# An antibody Fv against a PRD domain-containing protein

A leucine on a short helix of the target forms a meeting point for side chains from both chains of the starting antibody. The target is a PRD domain-containing protein from Peribacillus simplex, and the binder is an Fv, a paired heavy (VH) and light (VL) variable domain.

Target sequence: MKAMLELNHKEVKQIILKSDDEEKCREILNRLQLFITENEMQPTDVQWLSLVSHVSAMVDRSVNGEVIQGFHASLFSEVSHASIEMAEKVCGWITRLHEDEKYLLSIHFENIKNNKQ

Starting design: VH: DVQLQESGPSLVKPSQTLSLTCSVTGDSDLPVIWSWIRKFPGNRLEYMGYVTYFGKAGYNPSLKSRISITRDTSKNQYYLDLNSVTTEDTATYYCANINLDYWGQGTLVTVSA VL: DIVLTQSPATLSVTPGNSVSLSCRASQSVDNRLHWYQQKSHESPRLLIKFASTRESGIPSRFSGSGSGTDFTLSINSVETEDFGMYFCQQNYQKLLTFGGGTKLEIK

All structures and effects described here are computed, and none has been confirmed by experiment. Numbering runs sequentially along each chain and follows no standard antibody scheme. Binder residues are marked heavy or light.

The central leucine is target Leu75. To one side, the light chain meets the target loop from Ile68 to His72. To the other, heavy CDR-H2 meets target Glu78 and a helix bearing Ile107, Glu110 and Asn111. Each step makes one change to the running best, which is initially the starting design.

## The light-chain flank and CDR-H1

The first step changes light lysine 49, a framework residue, to tryptophan. For this variant, we'd expect weaker binding than the running best's. Light Lys49 hydrogen-bonds to the backbone of target Val67 and rests against Gln69. With tryptophan, no reliable binding arrangement emerges. A rigid indole probably cannot reach the backbone as a slender, flexible amine does, so lysine stays.

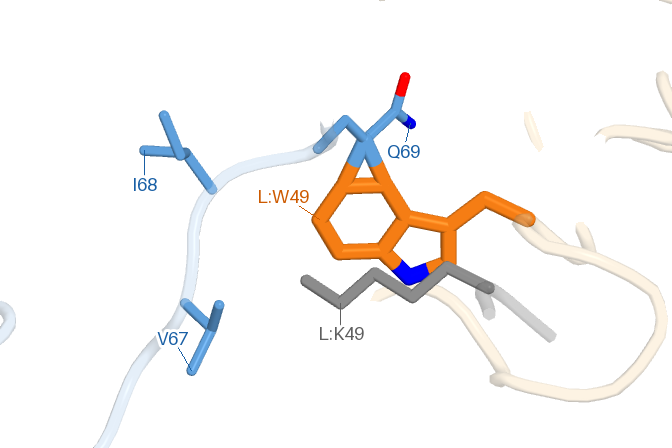
Light lysine 49 to tryptophan near target Val67, Ile68 and Gln69, with the old side chain gray, the new one orange and target residues blue. Only one of the repeated predictions is pictured each time, with dashes for its possible hydrogen bonds; only those that persist from model to model count as bonds in the text.

Next, heavy valine 32 in CDR-H1 becomes threonine. Predicted engagement of the target persists essentially unchanged. Valine lies against target Ile107, whereas the similarly shaped but more polar threonine makes no lasting contact. Heavy Asn99 meanwhile picks up target Phe71, which may offset the loss. Valine is retained.

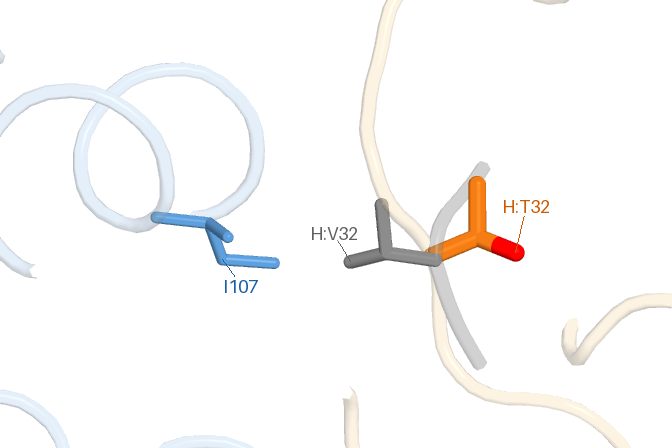
Heavy valine 32 to threonine, shown with target Ile107.

Relative to the running best, light arginine 32 to aspartate, in CDR-L1, is predicted to bind worse. The arginine donates a hydrogen bond to the backbone of target Phe71 and forms a salt bridge with Asp100. The variant cannot be placed on the target with confidence. Aspartate is short, lacks the donor and would bring like charges together, any of which could be responsible. Arginine remains.

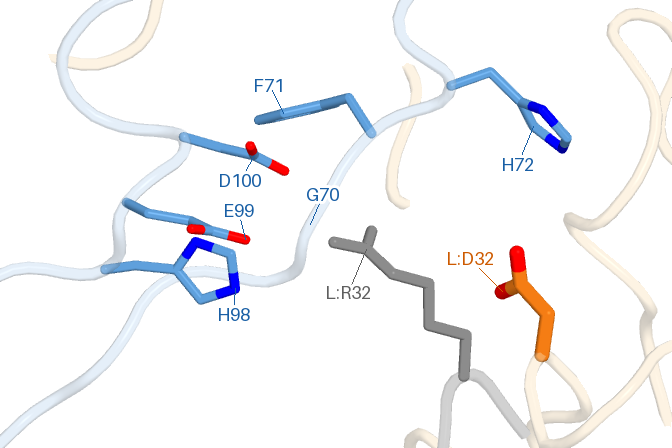
Light arginine 32 to aspartate, with target residues including Phe71, His72 and Asp100.

## CDR-H2 and the surface around Glu78

With heavy threonine 52 changed to arginine, we'd expect stronger binding than the running best's. Threonine hydrogen-bonds to target Glu78. Arginine extends along Leu75 and Glu78 and hydrogen-bonds to Ser77 and the backbone of Ser74, while heavy Ile98 and Asn99 gain contact with target Phe71. A long aliphatic stem ending in hydrogen-bond donors seems well suited to this mixed surface. The variant becomes the running best.

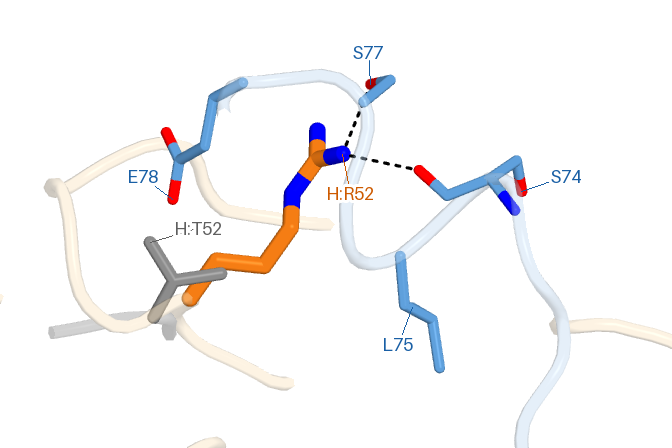
Heavy threonine 52 to arginine beside target Ser74, Leu75, Ser77 and Glu78.

When heavy phenylalanine 54 becomes asparagine, predicted engagement wanes sharply. The phenyl ring nestles among target Glu78, Val79, Ile107, Glu110 and Asn111, and the variant yields no dependable complex. Although several of these neighbours are polar, their carbon atoms can line a nonpolar recess, which a small amide would fill poorly. The change is discarded.

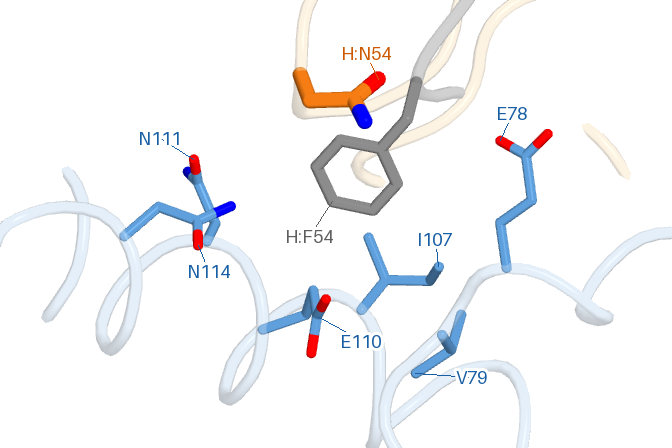
Heavy phenylalanine 54 to asparagine among target Glu78, Val79, Ile107, Glu110 and Asn111.

Relative to the running best, heavy phenylalanine 54 to tyrosine is expected to bind far worse. Here too, the ring's contacts give way to an uncertain placement of the antibody. Tyrosine adds only a hydroxyl, which suggests that the recess has no room or no bonding partner for it. Aromatic character alone appears insufficient, and phenylalanine stays.

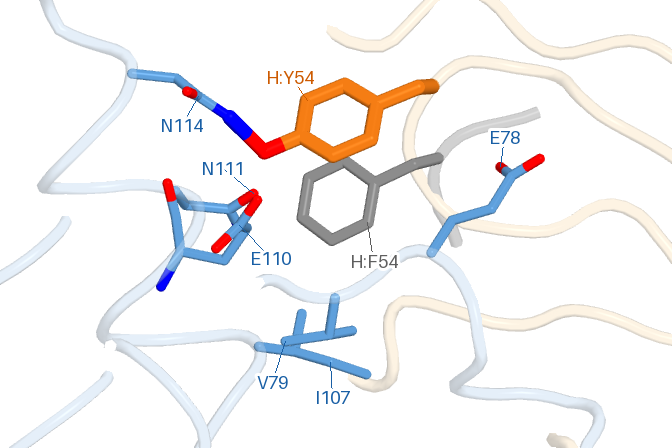
Heavy phenylalanine 54 to tyrosine, with target Glu78, Val79, Ile107, Glu110 and Asn111.

## The loops around Leu75

For heavy isoleucine 98 to tyrosine, in CDR-H3, we'd expect binding to be stronger than the running best's. Isoleucine at this stage touches target Phe71, whereas tyrosine lies against Leu75. Elsewhere, the backbone of heavy Gly55 gains a hydrogen bond to target Glu78, and heavy Asp29 loses contact with target Ala57. The broad ring may cover the leucine more fully and help seat CDR-H2. Heavy Tyr98 joins Arg52 in the running best.

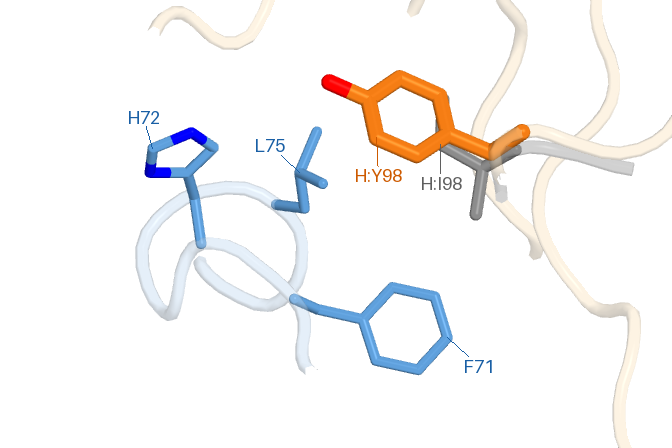
Heavy isoleucine 98 to tyrosine near target Phe71, His72 and Leu75.

After light tyrosine 92 in CDR-L3 is changed to leucine, modelled engagement holds about steady. The tyrosine hydrogen-bonds to target His72 through its own backbone, while leucine only grazes that residue. Heavy Asp29 recovers its contact with target Ala57. The ring itself seems to contribute little, but leucine offers no advantage and is not adopted.

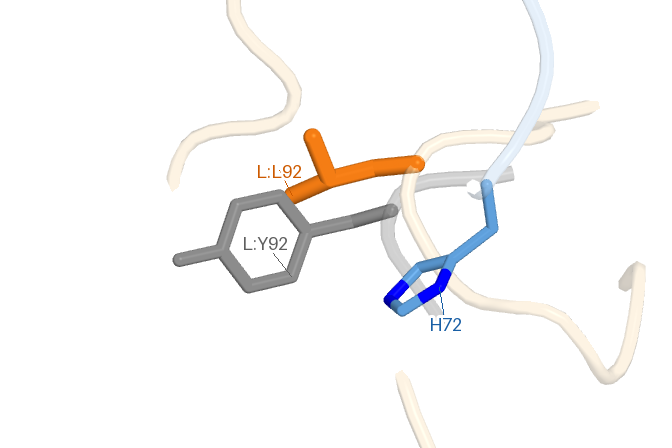
Light tyrosine 92 to leucine beside target His72.

Compared with the running best, heavy arginine 52 to tryptophan is predicted to bind far worse. Arginine lies on target Leu75 and bonds to Ser77 and the Ser74 backbone. With tryptophan, no convincing docked structure is obtained. Since the smaller threonine is accommodated and the flexible arginine is preferred, rigid bulk and the loss of polar bonds are the likely problems. Arginine is kept.

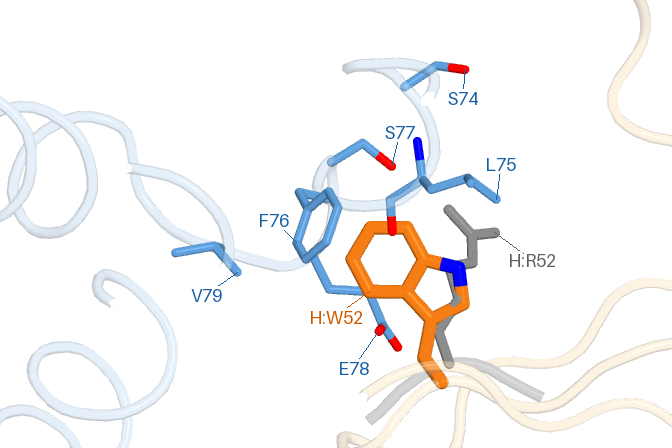
Heavy arginine 52 to tryptophan, laid onto the earlier design's pose, with target Ser74 through Val79.

The next step changes light lysine 94 in CDR-L3 to glutamate, and we'd expect binding stronger than the running best's. Both side chains rest against target His72 and Leu75, but glutamate adds a hydrogen bond to Ser74. Heavy Asp29 also regains target Ala57. Glutamate apparently keeps enough of a carbon stem for packing while offering an acceptor to the serine hydroxyl. This change is carried forward.

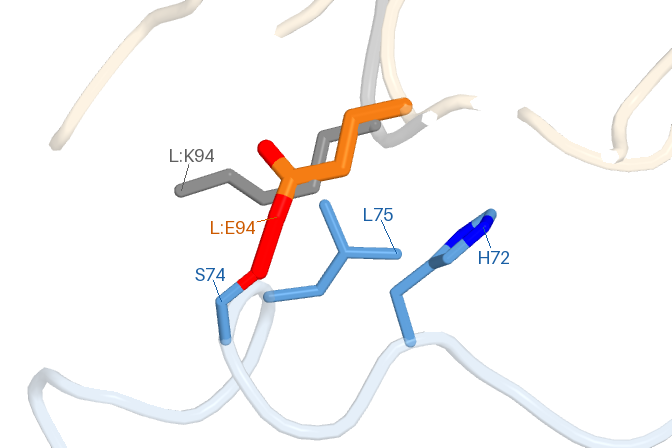
Light lysine 94 to glutamate beside target His72, Ser74 and Leu75.

## The rim of the interface

With heavy lysine 56 in CDR-H2 changed to arginine, predicted engagement is much as before. Either residue lies against target Glu78 and hydrogen-bonds to it through the binder's backbone, so the type of basic tip seems unimportant. Heavy Val32 gains target Leu104, while heavy Phe54 loses its backbone bond to target Glu78. Lysine stays.

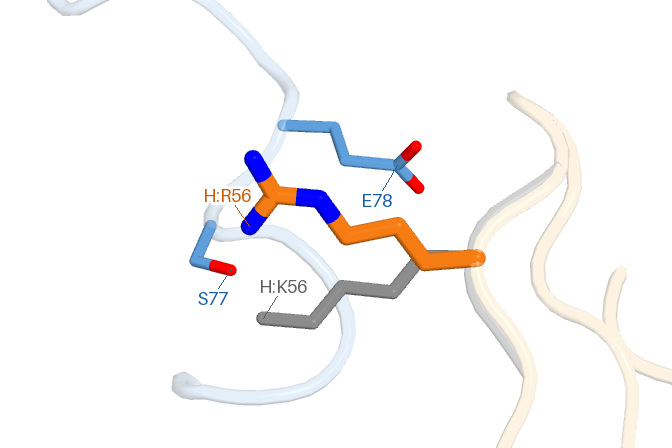
Heavy lysine 56 to arginine near target Ser77 and Glu78.

Relative to the running best, light arginine 54 to leucine, in CDR-L2, is expected to bind about the same. Neither side chain keeps up any contact with the target, which plausibly explains why removing the charge has so little effect. The change is not taken up.

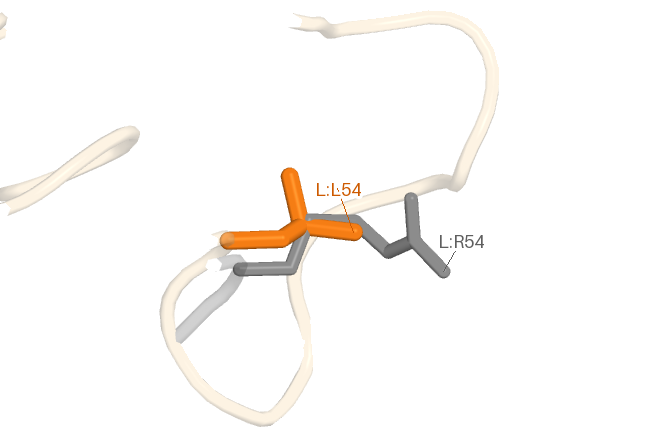
Light arginine 54 to leucine, with no target residue close enough to be drawn.

For light asparagine 91 to serine, in CDR-L3, we'd expect binding on par with the running best's. Asparagine by now only brushes target Gln69 and His72. Serine hydrogen-bonds to His72 through its backbone, yet the new bond brings no evident benefit. Either small polar residue seems acceptable, and asparagine remains.

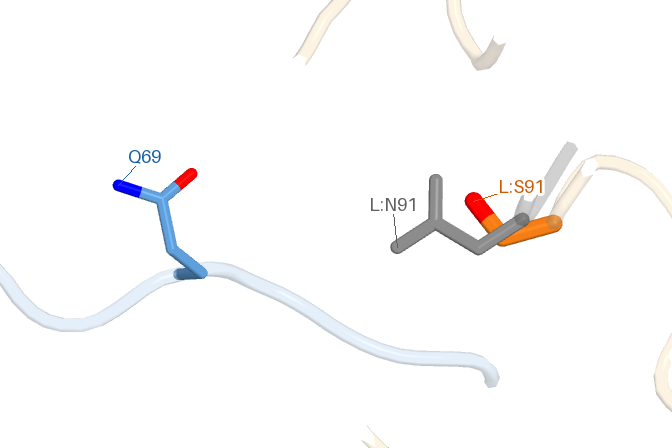
Light asparagine 91 to serine near target Gln69.

## The heavy chain against the Ile107 helix

When heavy phenylalanine 54 becomes isoleucine, predicted engagement falls steeply. Isoleucine still touches target Glu78 but loses the backbone bond to it, along with the contacts to Val79, Ile107, Glu110 and Asn111. The antibody shifts, pulling heavy Asp29, Val32 and Tyr50 off target Ala57, Ile107 and Leu75, respectively. New contacts from heavy Asp27, Thr73 and Ser74 do not compensate. Taken with asparagine and tyrosine, this suggests that the recess selects a flat, wholly nonpolar ring of a particular size. Phenylalanine is retained.

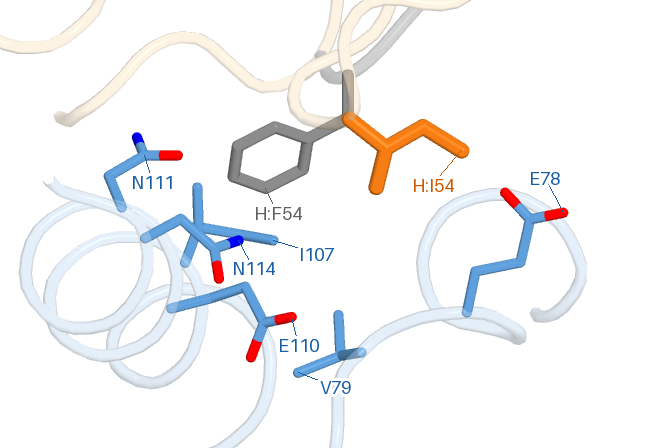
Heavy phenylalanine 54 to isoleucine among target Glu78, Val79, Ile107, Glu110 and Asn111.

Relative to the running best, heavy valine 32 to proline is predicted to bind worse. Valine now touches target Phe76 and Ile107, and proline keeps only Ile107. Neighbouring heavy Pro31 gains target Phe71 and Leu104, but heavy Asp29 and Asn99 lose target Ala57 and Gln69, respectively. Because threonine was tolerated earlier without lasting contacts, the cost more likely comes from proline constraining the loop than from lost packing. Valine stays.

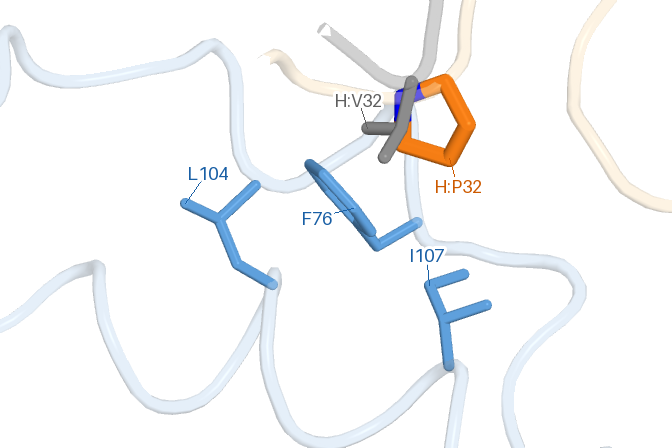
Heavy valine 32 to proline, with target Phe76, Leu104 and Ile107.

## The assembled interface

The best design overall combines heavy threonine 52 to arginine, heavy isoleucine 98 to tyrosine and light lysine 94 to glutamate. It is predicted to bind far better than the starting design, and its interface is modelled with confidence.

Final design: VH: DVQLQESGPSLVKPSQTLSLTCSVTGDSDLPVIWSWIRKFPGNRLEYMGYVRYFGKAGYNPSLKSRISITRDTSKNQYYLDLNSVTTEDTATYYCANYNLDYWGQGTLVTVSA VL: DIVLTQSPATLSVTPGNSVSLSCRASQSVDNRLHWYQQKSHESPRLLIKFASTRESGIPSRFSGSGSGTDFTLSINSVETEDFGMYFCQQNYQELLTFGGGTKLEIK

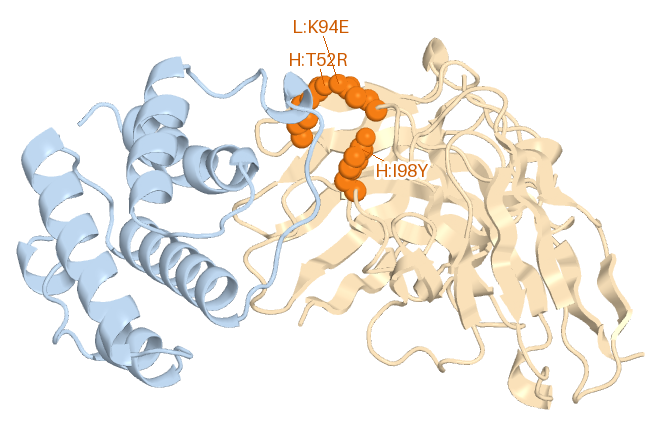
The whole final complex, with the target pale blue, the binder pale orange and the side chains that differ from the start as orange spheres.

The predictions favor a binder that surrounds target Leu75 and pairs that packing with nearby hydrogen bonds. Heavy Ile33 and Tyr50 cover the leucine, helped by an aromatic ring at heavy 98. A long, flexible donor at heavy 52 and an acidic acceptor at light 94 lie against it while bonding to target Ser74. Heavy 54 calls for phenylalanine between target Val79 and Ile107, with the adjoining backbone bonded to Glu78.

Long basic residues are favored at light 32 and 49, although their initial contacts are not among the steady ones in the final model. Heavy 56 and light 54, 91 and 92 tolerate the substitutions tried, and heavy 32 accepts valine or threonine. The changes to avoid are asparagine, tyrosine or isoleucine at heavy 54, tryptophan at heavy 52 or light 49, aspartate at light 32 and proline at heavy 32.